Nanobody substitutions against a putative Se/S carrier protein-like domain

A helical tyrosine was the most distinctive residue of the site, its ring surrounded by side chains from the nanobody's CDR2. It belonged to a putative Se/S carrier protein-like domain-containing protein from Eubacteriales, of which the sequence used may be a single domain. Nothing here was measured: the structures were models, and every verdict on binding came from a computed assessment of the interface.

Target sequence: MKNYYILFANYTEGLLLHDLLKANGHKARISPTPRTIQGSVPCGMSLLVKEEDIEGVKACIEENKAVYHDIVETECLIKSDRNKFC

Starting nanobody (VHH) sequence: QVQLVESGGGLVQAGGSLRLSCAASGSISDIVATGWYRQAPGKERELVAAIIFGEYIYYADSVKGRFTISRDNAKNTVYLQMNSLKPEDTAVYYCNFILDDDEDEGELNEAYWGKGTPVTVSS

Predicted structure:
């Protein structure tokens, strides 16, 4: 089971994309970027998107030419209250 | 549900100061982000300042060094101290709270907006 983190160069890009996705009915959650995937990106804010939602989110980004830095796939074993941010 | 009440706007001369307040009431869960946007007549709404994850602070380049965002967690209130005001700062200012809605499904953040408080800076 996979989750996706959308990374940004700055907070403005992240907040604008979140607003766009919410307005279009797509599920994305503001989340801290895990240090293991942040690399050299200065902004520690990301959008967490589930595997079932990522294709719709990508299409919305492309249609609206929204700005982001990267989309990173991560492994998630199970979903629970303790793992809701995985 | 959450209600936001903004205050502190008004008319001020260039070089002056104003302090905006936005108090959140109701069922306040974990606050993921809170901040201020502004919209001048005939312009798009822009992000002015934000506090993200209670720690990271953002300012638009046009306000850096003049505006300070702060938060009182006990009162669920966010402030914007605006110093050295310019006519270009004239806009309606909106506060925003994004809450982490901790439901079983791990769903979306909930976004709440104030009604807006007008700020006019005369020369």
């Amino acid at each position: 089971m996979k989750n996706y983190y959308i990374l940004f160069a700055n907070y403005t890009e992240g907040l604008l994309l979140h607003d766009l996705l919410k307005a279009n009915g797509h599920k994305a959650r503001i989340s801290p970027t895990p240090r293991t995937i942040q690399g050299s990106v200065p902004c520690g804010m990301s959008l967490l998107v589930k595997e079932e939602d990522i294709e719709g989110v990508k299409a919305c980004i492309e249609e609206n030419k929204a700005v982001y830095h990267d989309i990173v796939e991560t492994e998630c074993l199970i979903k629970s209250d303790r793992n809701k941010f995985c | 549900q959450v209600q936001l009440v903004e205050s502190g706007g008004g008319l001020v001369q260039a070089g002056g100061s104003l302090r905006l307040s936005c108090a959140a009431s109701g069922s306040i869960s974990d606050i993921v982000a809170t901040g201020w946007y502004r919209q001048a007549p005939g312009k798009e709404r822009e992000l002015v300042a934000a506090i993200i994850f209670g720690e990271y602070i953002y300012y638009a380049d046009s306000v850096k060094g003049r505006f300070t965002i702060s938060r009182d967690n006990a009162k669920n209130t966010v402030y914007l101290q605006m110093n050295s005001l310019k006519p270009e700062d004239t806009a309606v200012y909106y506060c925003n709270f994004i809450l982490d809605d901790d439901e079983d499904e791990g769903e979306l953040n909930e976004a709440y907006w104030g009604k807006g408080t007008p700020v006019t800076v005369s020369s």

Residues are numbered sequentially along each chain, without an antibody numbering scheme. On the target, Tyr11 lay in a helical surface with Thr12, Leu15, His18, Asp19 and Lys22. A loop containing Lys27 and Ala28 led into a strand bearing Arg29 and Ile30. In the starting model, the binder's CDR2 covered Tyr11 and reached the strand, CDR3 ran along the strand and the basic residues nearby, and framework side chains met Leu15 and Asp19. A script chose the substitutions, and each variant was made from and compared with the incumbent, the best design up to that point.

1. I98L replaced a CDR3 isoleucine that rested against the target's Ile30. The variant scored below the incumbent and was not kept. No reliable pose emerged, so its contacts could not be read. Leucine has the same size and hydrophobic character as isoleucine but branches one carbon farther from the backbone, which suggested that shape mattered here.

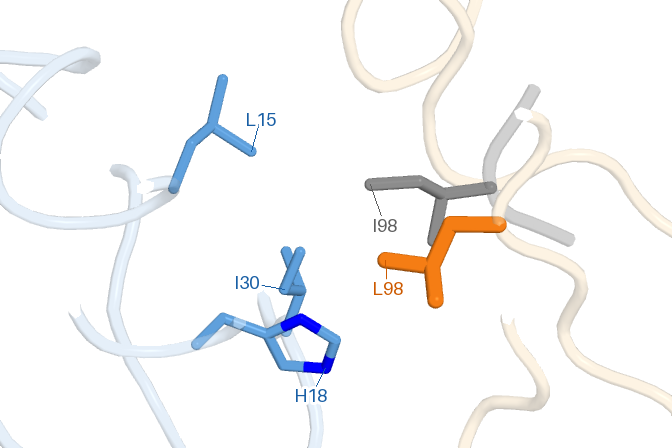
I98L near the target's Leu15, His18 and Ile30, with the old side chain in gray, the new one in orange and target residues in blue. These views use one predicted model apiece and draw its polar contacts as dashes; the discussion ignores those that don't recur across predictions.

2. L108D put an acid in place of a CDR3 leucine that lay against the target's Lys27. The modelled interface improved, and this variant became the incumbent. Asp108 kept the Lys27 contact, formed a salt bridge with the target's Lys22 and hydrogen-bonded to the backbone of Ala28. A short carboxylate probably suited this lysine-flanked spot because it could pair with both a positive charge and a backbone amide, neither of which leucine's side chain can do.

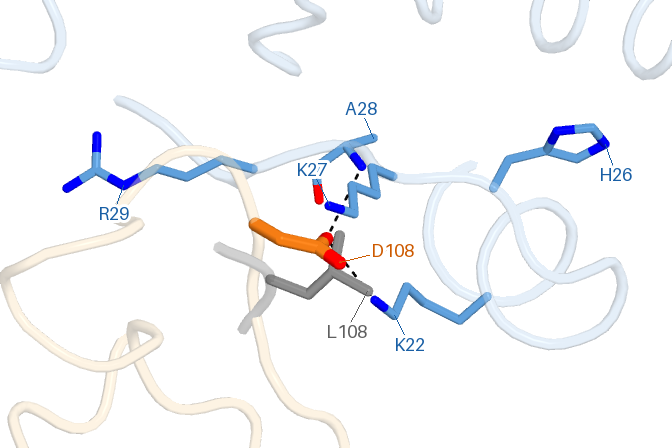
L108D beside the target's Lys22, Lys27 and Ala28.

3. N109L changed the next CDR3 residue. Asn109 had hydrogen-bonded to the target's His18 and the backbone of Ile30, packed against His18, Arg29 and Ile30, and used its own backbone to bond with Lys22. The calculation strongly disfavored the substitution, and the incumbent stayed. The complex could not be modelled with confidence. Leucine is close to asparagine in size but has no polar groups on its side chain, so the likely cost was the loss of the amide linking the target's helix and strand.

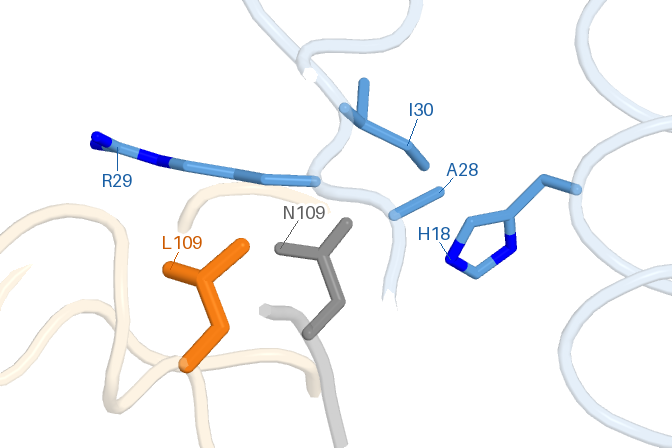
N109L among the target's His18, Arg29 and Ile30.

4. G106V added a side chain to a CDR3 glycine whose backbone hydrogen-bonded to the target's Arg29. The variant scored about level with the incumbent and was not adopted. Val106 made no lasting contact with the target, and the binder's Glu107 lost a salt bridge to the target's Lys50. Either these interactions contributed little or the loop made up for them in a way the contacts did not show.

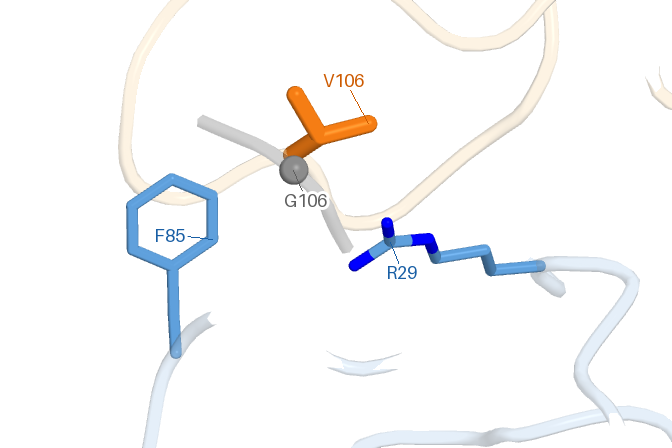
G106V with the target's Arg29 and Phe85.

5. I52N introduced a polar amide in CDR2, where isoleucine had packed against the target's Tyr11 and Leu15. The modelled interface deteriorated sharply, and the substitution was dropped. There was no trustworthy pose to inspect. An aromatic ring and a leucine offer a largely nonpolar surface, and asparagine would presumably have given up water there without finding good hydrogen-bond partners.

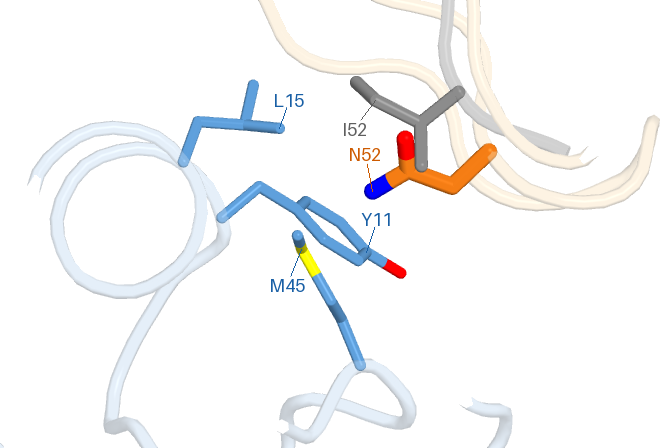
I52N facing the target's Tyr11, Leu15 and Met45.

6. I52W and D100E were made together. The binder's Ile52 had sat against the target's Tyr11 and Leu15, while Asp100 in CDR3 had formed a salt bridge with Arg29. This variant scored far below the incumbent, which remained in place. Again the model settled on no dependable pose. Tryptophan may have been too bulky for the space beside Tyr11, or the longer glutamate may have misplaced its charge, but the two effects could not be separated.

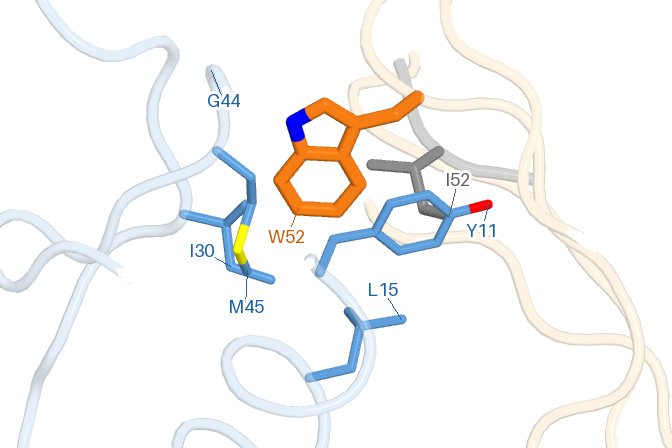
I52W, one of the two substitutions, near the target's Tyr11, Leu15, Ile30 and Met45.

7. D104N and N109Q both altered CDR3. Asp104 had no persistent target contact, whereas Asn109 bonded to the target's His18, Lys22 and Ile30 and lay against Arg29. The pair was predicted to be harmless but no real gain, and neither was carried forward. Asn104 stayed clear of the target, and Gln109 reproduced the asparagine's hydrogen bonds. Nearby, the binder's Glu107 gained a salt bridge with Lys27 and stopped packing against Lys50, while Asp108 lost its contacts with Lys27 and Ala28. Set beside N109L, this suggested that the amide mattered more at position 109 than its exact reach.

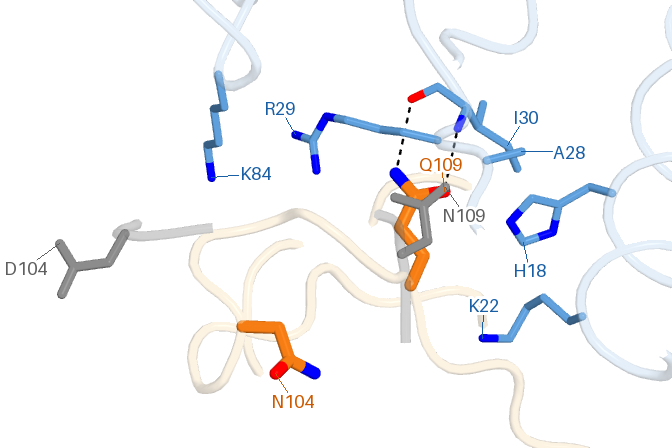
N109Q and D104N, shown with the target's His18, Lys22, Arg29, Ile30 and Lys84.

8. Y56I and E107F changed two different loops. In CDR2, Tyr56 had leaned on the target's Tyr11; in CDR3, Glu107 had packed against Lys50 and formed a salt bridge with it. The calculation favored the variant by a large margin, and both substitutions passed into the new incumbent. Ile56 kept Tyr11 and also reached the target's Lys84 and Phe85. Phe107 spread across Asn3, Leu48, Lys50 and Leu77. Broader nonpolar packing plausibly outweighed the lost salt bridge, although neither substitution was tested alone and the gain could be credited only to the pair.

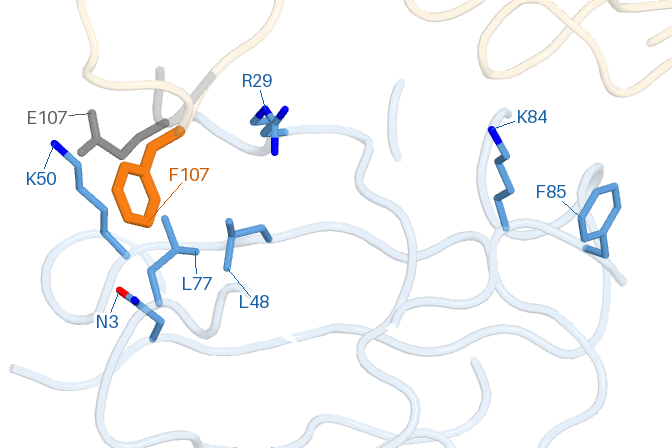
E107F, one of the two substitutions, among the target's Asn3, Leu48, Lys50 and Leu77.

9. D104P placed a proline in CDR3 at an aspartate that had no regular partner on the target. The calculation was essentially indifferent, so Asp104 stayed. Pro104 likewise made no steady contact, and the salt bridge from the binder's framework Arg45 to the target's Asp19 disappeared. The position seemed to lie outside the working interface, where neither losing a charge nor stiffening the backbone counted for much.

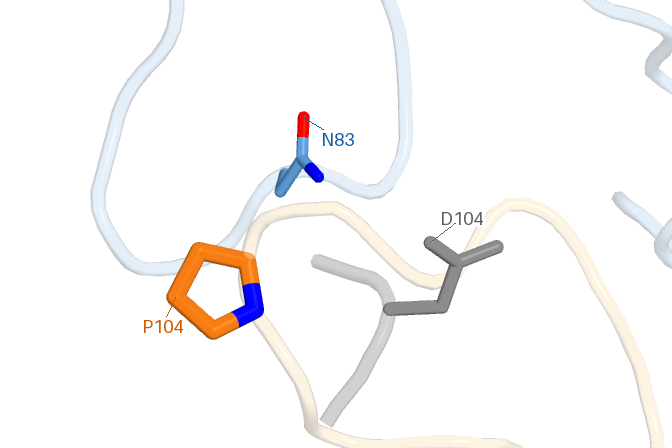
D104P near the target's Asn83, with the old binder laid onto the new pose.

10. D108P put a proline where the binder's aspartate had paired with the target's Lys22, touched Lys27 and bonded to the Ala28 backbone. It was predicted to be very harmful and was discarded. Pro108 made none of those contacts and only grazed Arg29, while the neighboring Phe107 gained Arg29 and lost Asn3. Removing the carboxylate was the likely cause, perhaps compounded by proline's restriction of the loop backbone.

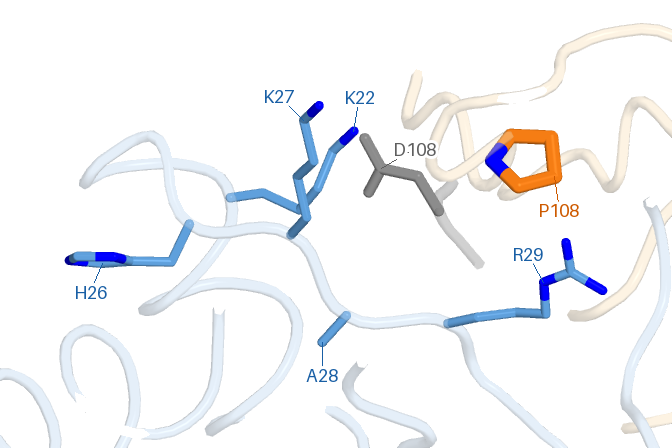
D108P with the target's Lys22, Lys27, Ala28 and Arg29.

11. I98M gave CDR3 a flexible, unbranched side chain where isoleucine now touched both His18 and Ile30 of the target. The variant scored below the incumbent, and Ile98 was retained. Met98 met the same residues. Elsewhere in the binder, Phe107 gained contact with the target's Phe85 and Asn109 with Ile30, but Asp108 lost its hydrogen bond to Ala28. The contacts did not clearly explain the decline. Since leucine had also fared worse, isoleucine's branch close to the backbone may have helped to set the shape of the loop.

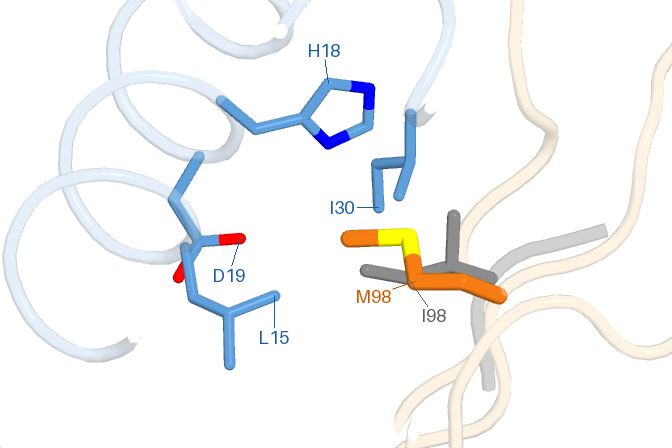
I98M next to the target's Leu15, His18, Asp19 and Ile30.

12. D104N, this time alone, removed the charge from the CDR3 aspartate that had no steady hold on the target. The modelled interface was about as good as before, and the incumbent was unchanged. Asn104 just brushed the target's Lys27. The binder's Leu47 picked up contact with Thr12 and its Asp102 formed a salt bridge with Arg82, with no evident benefit. As with proline, the result pointed to a tolerant position.

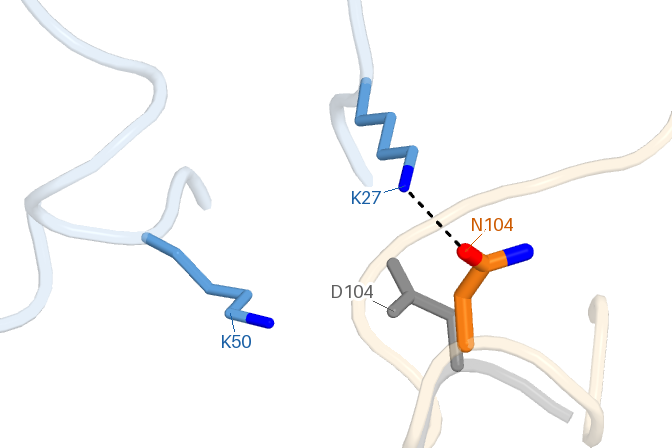
D104N with the target's Lys27 and Lys50.

13. A111T enlarged an alanine near the end of CDR3 that had made no consistent contact with the target. The substitution was predicted to be helpful and joined the incumbent. Thr111 packed against the target's Lys22, the lysine already engaged by the binder's Asp108 and Asn109. The larger side chain probably closed a gap that alanine was too short to span.

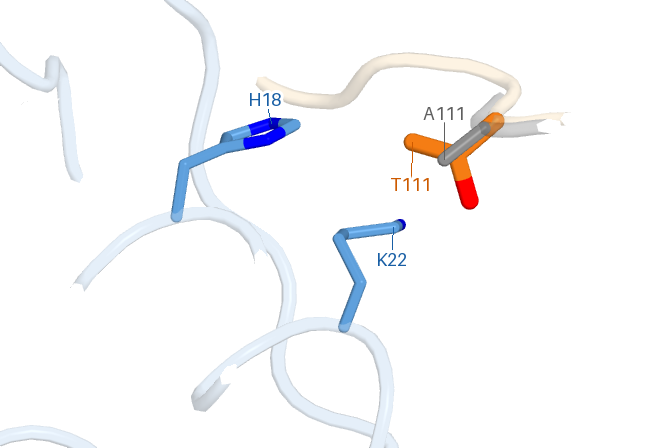
A111T beside the target's His18 and Lys22.

14. G106L and D108S were combined in CDR3. Gly106 by then only skimmed the target's Arg29, while Asp108 held Lys22, Lys27 and the Ala28 backbone. The calculation disfavored the pair, and both were left behind. Leu106 made faint contact with Lys27 and Lys50, Ser108 did little more with Ala28 and Arg29, and the backbone of the binder's Glu105 gained a hydrogen bond to Lys50. Because valine had been tolerated at 106, losing the acid at 108 was the likelier cause, though this variant did not isolate it.

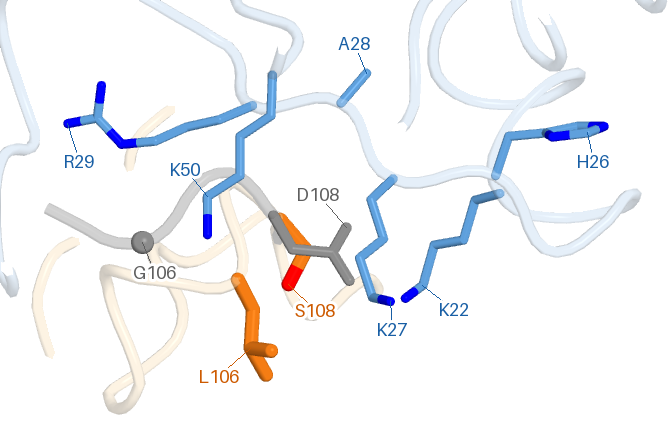
D108S and G106L near the target's Lys22, Lys27, Ala28, Arg29 and Lys50.

15. D100W exchanged the CDR3 aspartate that was salt-bridged to the target's Arg29 for a large aromatic residue. The modelled interface deteriorated severely, so the incumbent stood. Trp100 lay against Arg29 without the charge pairing, and the binder's Asp108 lost its bond to Ala28. Tryptophan can stack on arginine, but here that was apparently a poor substitute for a short acid, and its bulk may have disturbed the rest of the loop.

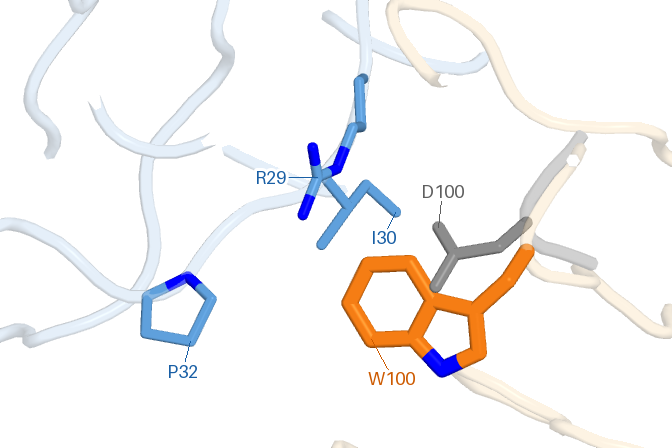
D100W against the target's Arg29, Ile30 and Pro32.

16. I56F and D108G altered CDR2 and CDR3 at once. Ile56 had contacted the target's Tyr11, Lys84 and Phe85, and Asp108 had engaged Lys22, Lys27 and Ala28. The variant scored far below the incumbent and was rejected. Phe56 touched only Tyr11, as the original tyrosine had. Gly108 was barely within reach of Ala28 and Arg29, and the binder's Asn109 no longer packed against Arg29. Both positions gave up contacts, so either or both could have caused the drop.

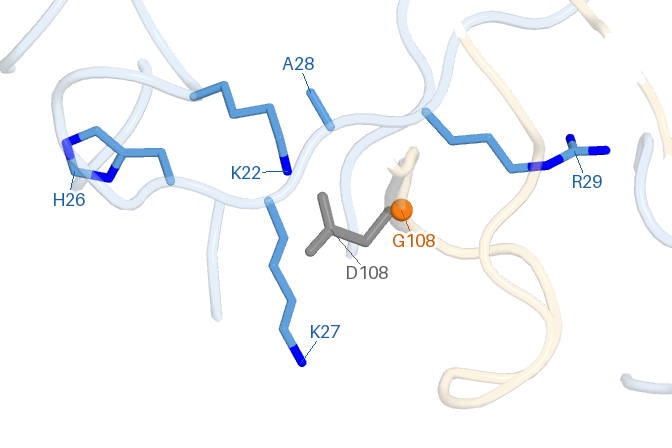
D108G, one of the two substitutions, with the target's Lys22, Lys27, Ala28 and Arg29.

The best design overall was variant 13, carrying Y56I, E107F, L108D and A111T. It scored far above the starting nanobody, and its interface was predicted with confidence.

Final sequence: QVQLVESGGGLVQAGGSLRLSCAASGSISDIVATGWYRQAPGKERELVAAIIFGEIIYYADSVKGRFTISRDNAKNTVYLQMNSLKPEDTAVYYCNFILDDDEDEGFDNETYWGKGTPVTVSS

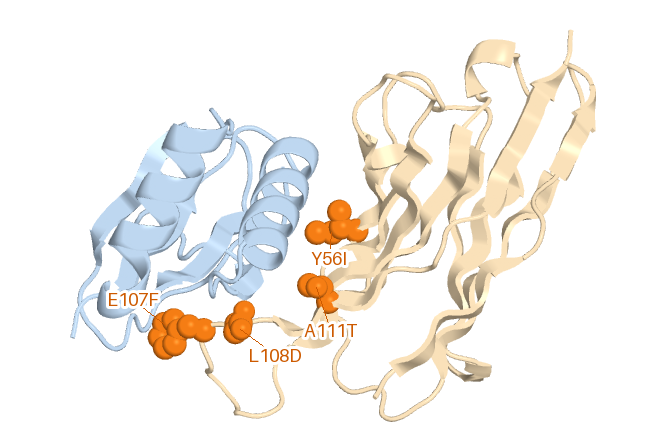
The final complex, with the target in pale blue, the binder in pale orange and side chains that differ from the start as orange spheres.

Against this target, the predictions favored nonpolar packing around Tyr11 and Ile30, together with short acids facing the basic residues. Around Tyr11, the preferred binder had Ile52, Ile56 and Tyr58, the last also hydrogen-bonding to the target's Thr12. The binder's Val32, Phe53 and Ile98 covered Ile30, and Phe107 lay on the target's Leu48 and Lys50. Ile56 and Phe107 were supported as a pair, while Val32, Phe53 and Tyr58 were never varied, so their importance rested on modelled contacts alone.

On the polar side, the calculation favored aspartate at binder position 100 for the target's Arg29, and at 108 for Lys22 and the Ala28 backbone. It also favored an amide at 109 to link His18 with the Ile30 backbone, and threonine over alanine at 111 against Lys22. Position 104, and to a less certain degree 106, tolerated change without reward. The changes to avoid, by these predictions, were removing the acid at 108, putting leucine at 109, asparagine at 52 or tryptophan at 100, and replacing Ile98 with even such close relatives as leucine or methionine.